Scientist: The target is a DUF3558 domain-containing protein from Streptomyces: MKDSASTGSKARLALTGALVAIMVSGCSDAEPEQPKGLSPSQICDGALGPAGAPALERISGTDRFTELDGSNGNGDPNAFSLPLAAKRLHDDLSDRNQCQPYKVDSDFPVLTIDFEARAGHSDPAKVSTDDLSVYPLGRFAVTHRDGGATLVYSCPTKGDGEVSTPYIRARLTVTKGQVEPDSTDKDQMAVLTAVSRAMAEELGCATQAKLPSEVPDALTG

The starting design is a 93-residue minibinder: MISTRELTQIIQEEIEELAEAEEDDEEDAEDEDNPKLRHYDDIEPVIDNIMSKYQHRFSEEMTEELVIEIMWIFAENNSGRFPDFYFKIKRRK

How does it sit?

Colleague: Every structure and binding effect here is computed, not measured. The binder's first helix runs from target D107 and Y102 past Q100 to L93. An acidic loop meets target R118, S122, R169 and R171. The third helix rests on target F108, and the loop after it reaches target K176.

Scientist: Binder E32 pairs with target R118, I70 rests on target F108, and E76 pairs with target K176. Would E32D, I70R and E76D disrupt binding?

Colleague: Yes, predicted binding is severely disrupted. The pose shifts, both salt bridges vanish, and R70 only grazes F108. The shorter acids probably fall short of their partners.

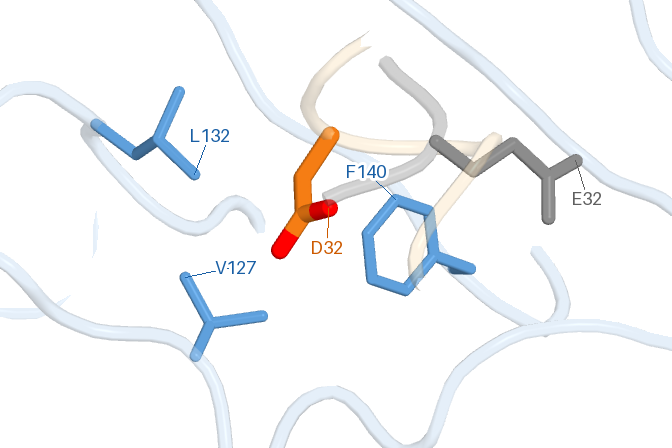
E32D near target V127, L132 and F140, with the old side chain gray, the new orange and target residues blue. These views use one predicted model apiece and draw its polar contacts as dashes; the text counts only contacts that most of the models share.

Scientist: Binder R5 hydrogen-bonds to target T66 and the K103 and S106 backbone, E30 pairs with target K126, and N34 touches target L132. Do R5L, E30Q and N34F hold the target more firmly than the incumbent, our best design so far?

Colleague: No, far less firmly in the prediction, with no reliable pose. Leucine cannot make arginine's side-chain hydrogen bonds, which may contribute.

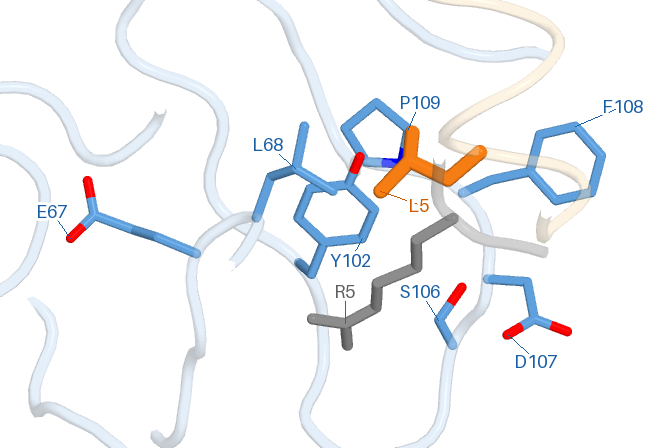
R5L near target Y102, S106 and D107.

Scientist: Binder Q9 hydrogen-bonds to target Q100, N77 to the target's V174 and K176 backbone, and R81 lies against target R171. Do Q9M, N77D and R81E improve affinity?

Colleague: No, predicted affinity drops sharply, and placement becomes uncertain. Removing the repulsion between arginines looks helpful, but losing both amides as hydrogen-bond donors may outweigh it.

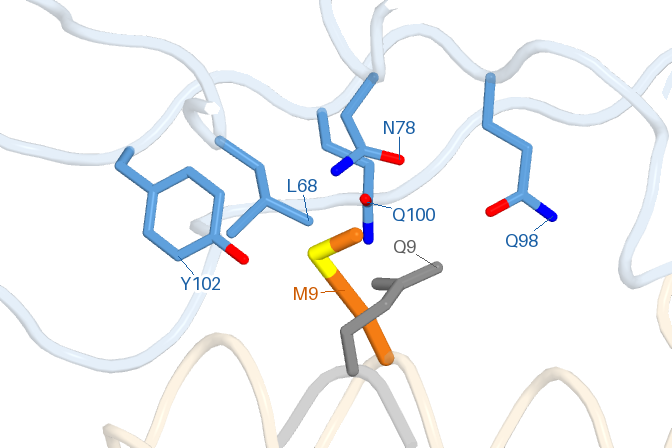
Q9M near target L68, Q100 and Y102.

Scientist: Binder A29 brushes target H121, D33 bonds to target S122 and R169, and N77 holds the target backbone. Would A29G, D33R and N77L disrupt binding?

Colleague: Yes, heavily, the model says, and no dependable pose emerges. R33 would bring positive charge toward the target's arginines, and leucine lacks N77's amide.

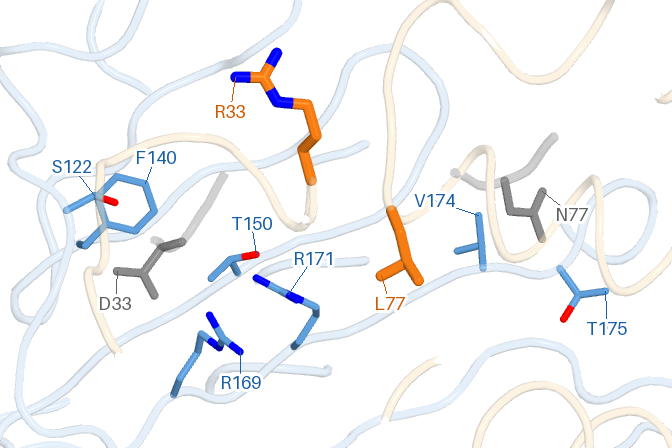
D33R and N77L near target R169, R171 and V174.

Scientist: Take R5G, N77D and R81Y, where the binder touches target Y102, V174 and R171 respectively. Is the grip firmer?

Colleague: No, it is predicted to be much weaker, without a settled pose. Glycine removes R5's side chain and may loosen the helix, though the other replacements could share the blame.

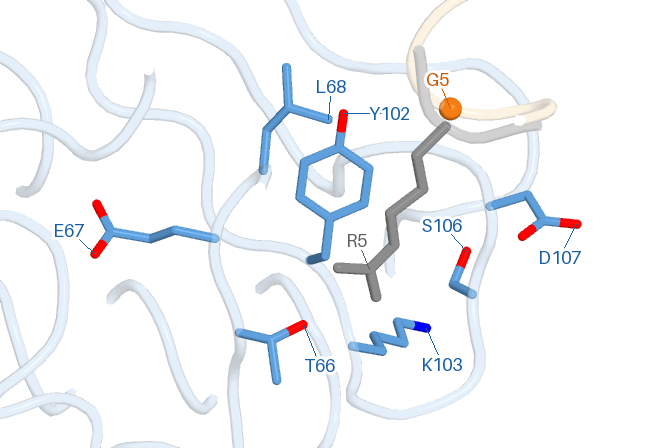
R5G near target T66, Y102 and D107.

Scientist: Binder T8 and F74 lie against target F108, and N77 against target V174. Do T8I, F74K and N77F improve affinity?

Colleague: No, computed affinity falls steeply, and the binder has no clear placement. Lysine probably covers F108's ring poorly, while phenylalanine cannot supply N77's hydrogen bonds.

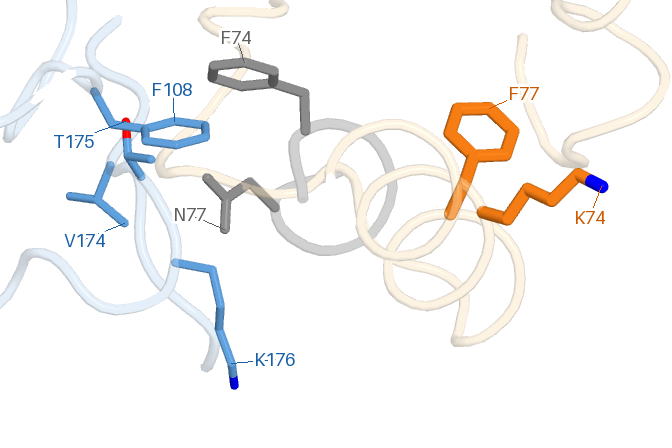
N77F and F74K near target F108, V174 and K176.

Scientist: Binder R5 bonds to the target backbone, E16 grazes target L93, and E17 rests on it. Would R5K, E16Y and E17N disrupt binding?

Colleague: Yes, the prediction is far worse, with no trustworthy pose. Lysine keeps the charge, so arginine's flat, branched group of hydrogen-bond donors may matter, although this mutant doesn't isolate it.

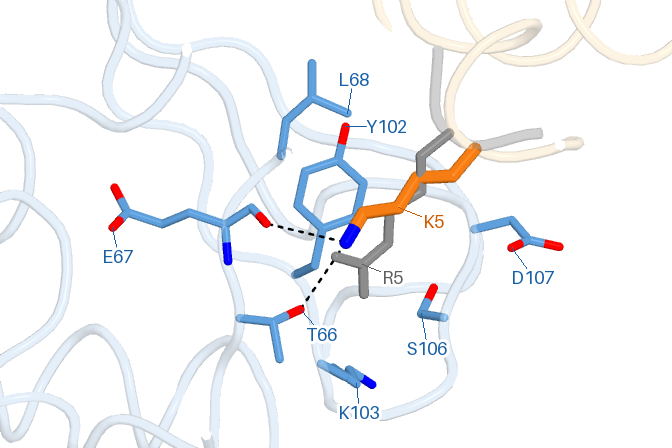
R5K near target T66, K103 and S106.

Scientist: Binder T4 touches target D107, E23 pairs with target R169 and R171, and F74 covers target F108. Do T4A, E23M and F74L give a firmer hold?

Colleague: No, a much looser one is expected, and the pose is unresolved. Methionine cannot form E23's salt bridges, and the smaller side chains presumably offer less packing.

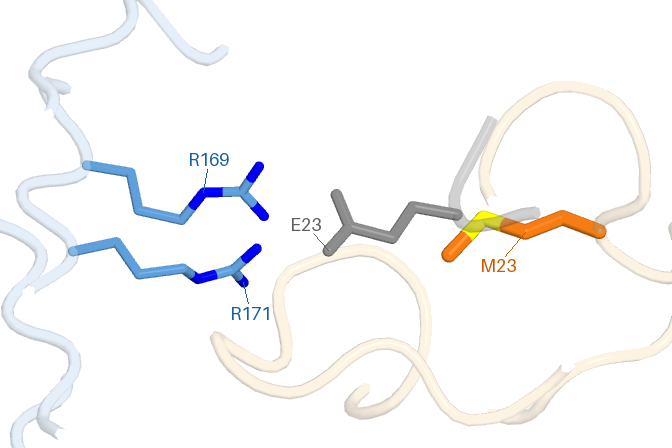
E23M near target R169 and R171.

Scientist: Binder E30, D33 and E76 pair with target K126, R169 and K176 respectively. Do E30D, D33R and E76K improve affinity?

Colleague: No, predicted affinity plunges, leaving no convincing pose. The charge reversals would set positive against positive, a plausible cause.

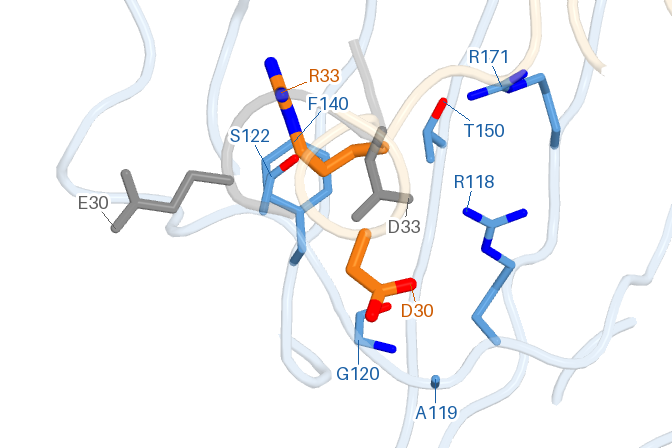
D33R and E30D near target R118, S122 and R171.

Scientist: Binder T8 bonds to the target's D107 backbone and touches F108, E13 rests on target S94, and D33 engages target S122 and R169. Would T8V, E13Q and D33M disrupt binding?

Colleague: No, they enhance predicted binding, and this mutant becomes the incumbent. The pose shifts: V8 packs against target F108, Q13 grazes target Q98, and M33 has no lasting contact. Binder E30 and E32 also let go of target S122 and R118. Valine may suit the aromatic ring, but the contacts don't explain the gain.

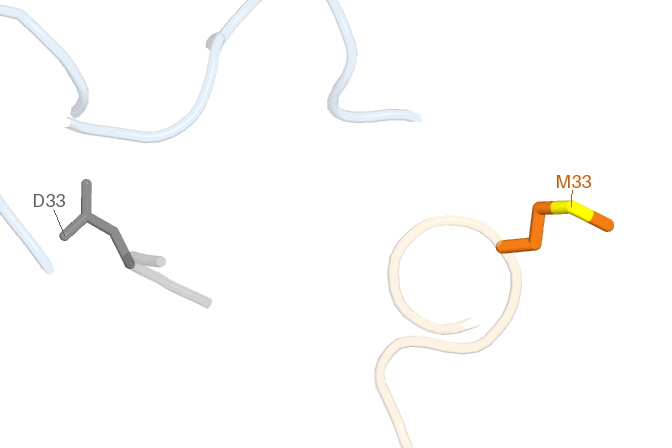
D33M, with no target residue close enough to be drawn.

Scientist: In that incumbent, E16 grazes target L93, I70 touches target F108, and N77 bonds to the target backbone. Do E16M, I70V and N77Q bind more firmly?

Colleague: No, less firmly in the model. M16 still only grazes L93, and V70 stays on F108. Q77 touches target V174 but loses the backbone bonds, perhaps because its amide reaches too far.

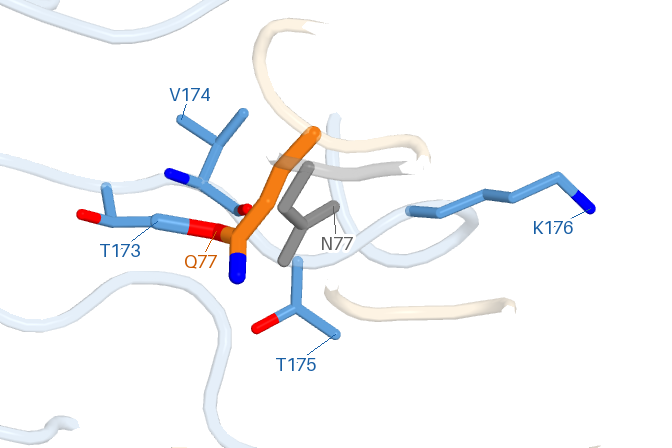
N77Q near target V174, T175 and K176.

Scientist: Binder E27 brushes target S122, K36 has no regular partner, and I73 rests on target F108. Do E27D, K36E and I73V improve affinity?

Colleague: No, predicted affinity is about steady, so the incumbent stays. V73 still meets F108, D27 remains peripheral, and E36 makes no steady contact. The main packing seems preserved.

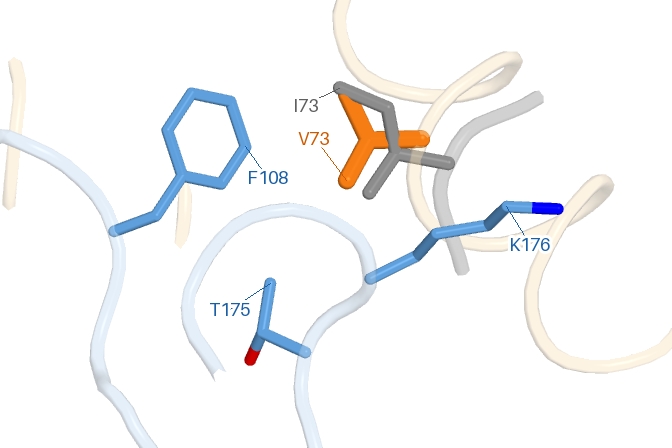
I73V near target F108, T175 and K176.

Scientist: Binder T4 and R5 both touch target D107, while K36 is free. Would T4A, R5M and K36I disrupt binding?

Colleague: Yes, drastically in the prediction, with no reliable pose. Methionine is long and flexible like arginine, but lacks the polar tip this site seems to need.

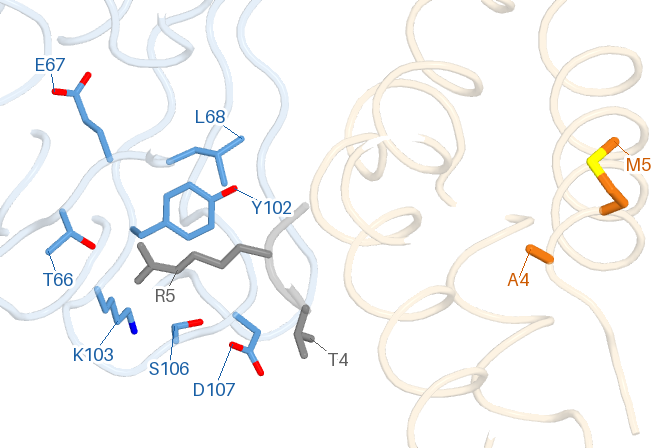
R5M and T4A near target Y102, S106 and D107.

Scientist: What about R5Y, E27R and K36E? Binder R5 bonds to the target backbone, E27 skims target S122, and K36 has no partner. Is the hold firmer?

Colleague: No, the modelled hold is far weaker, and placement is uncertain. K36E was tolerated earlier, so suspicion falls on tyrosine's different shape or R27's positive charge.

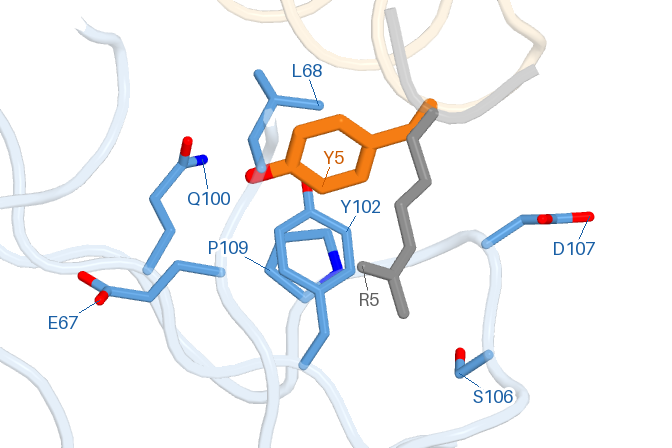
R5Y near target L68, Y102 and D107.

Scientist: Binder E6 brushes target L68, Q12 hydrogen-bonds to target Q100 and T112, and E16 grazes target L93. Do E6A, Q12N and E16D improve affinity?

Colleague: No, expected affinity drops a long way, without a credible pose. N12 may be too short to reach those partners, and asparagine and aspartate both favor helices less than the originals.

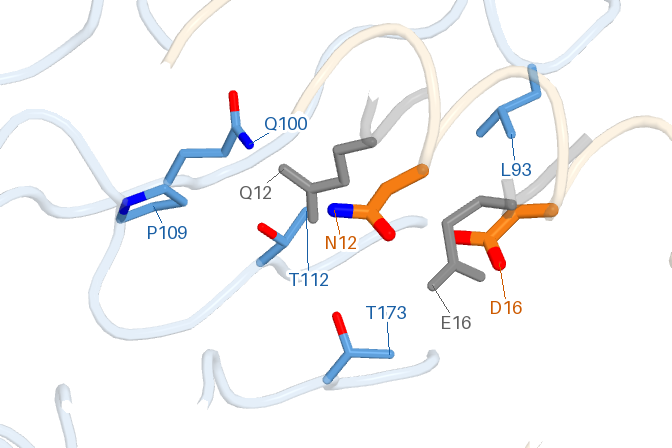
Q12N and E16D near target L93, Q100 and T112.

Scientist: Binder Q9 bonds to target Q100, E16 skims target L93, and I70 touches target F108. Would Q9R, E16P and I70G disrupt binding?

Colleague: Yes, predicted binding weakens, though a pose survives. R9 keeps the Q100 bond, but P16 and G70 lose contact, and binder E20 loses its salt bridge with target R96. Proline may distort the helix, while glycine leaves nothing to pack.

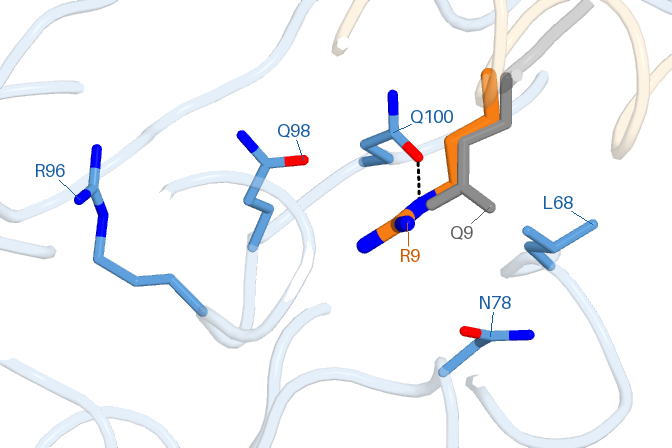
Q9R near target L68, Q98 and Q100.

Scientist: Binder R5 bonds to target T66 and nearby backbone, E17 rests on target L93, and E76 pairs with target K176. Do R5S, E17D and E76D bind more firmly?

Colleague: No, much less firmly by prediction, and no clear pose forms. Every side chain gets shorter, so lost reach is a likely reason.

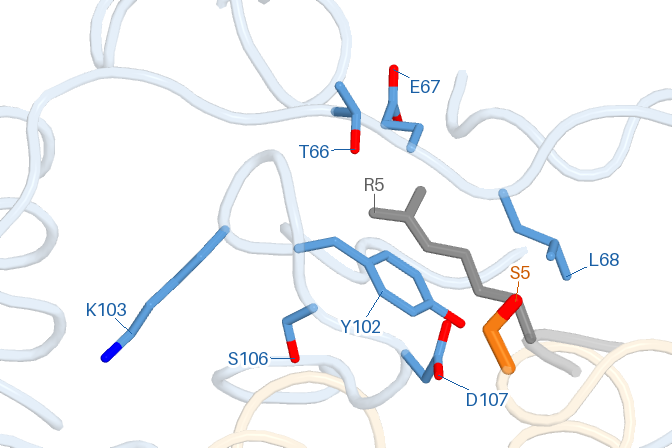
R5S near target T66, K103 and S106.

Scientist: Binder E16 only grazes target L93, and neither E30 nor F82 has a steady contact in the incumbent. Do E16M, E30G and F82I improve affinity?

Colleague: Yes, predicted affinity improves, making this the incumbent. The pose shifts: M16 packs against L93, G30's backbone bonds to target R171, and binder D31 engages target S122. I82 stays off the interface. Glycine may let the loop settle, allowing methionine to reach the leucine. E16M also appeared in a weaker mutant, so it cannot take sole credit.

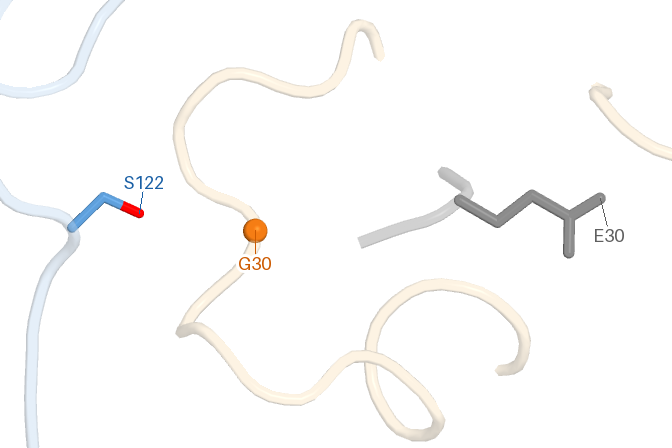
E30G near target S122.

Scientist: Which design is best overall?

Colleague: That one, carrying T8V, E13Q, E16M, E30G, D33M and F82I. It is predicted to bind far better than the start, with a confidently modelled interface: MISTRELVQIIQQEIMELAEAEEDDEEDAGDEMNPKLRHYDDIEPVIDNIMSKYQHRFSEEMTEELVIEIMWIFAENNSGRIPDFYFKIKRRK

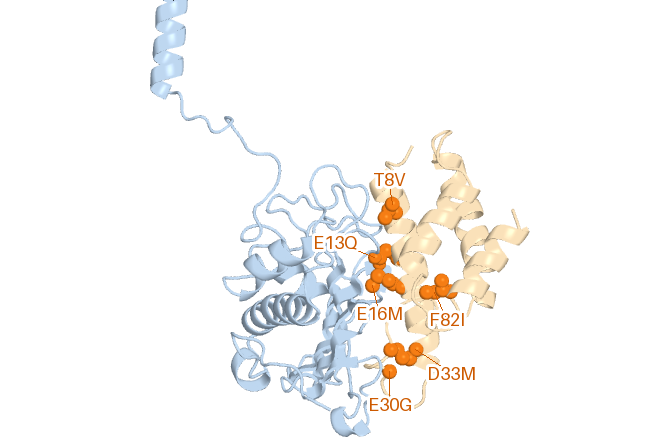
The final complex, with the target pale blue, the binder pale orange and side chains that differ from the start as orange spheres.

Scientist: What does this target want from a binder?

Colleague: Replacements always came in groups, so individual preferences are inferences. The predictions favor arginine at binder position 5, bonding to target T66 and nearby backbone. Every mutant replacing it loses its pose.

They also favor nonpolar binder side chains V8, I70, I73 and F74 around target F108, and M16 against target L93. Binder Q9 and Q12 supply long hydrogen-bonding side chains for target Q100, with Q12 also reaching T112.

Acids suit the target's basic residues: binder E20 meets R96, E23 meets R169 and R171, D31 meets R169, and E76 meets K176. A flexible loop with glycine at binder position 30 offers backbone bonds to the target's arginines, and position 33 need not be acidic.

The predictions argue against positive charge at binder positions 33, 70, 74 and 76, shortening Q12 or E76, and proline within the first helix. They also favor keeping binder N77: it has no steady contact in the final pose, but every mutant replacing it fares worse.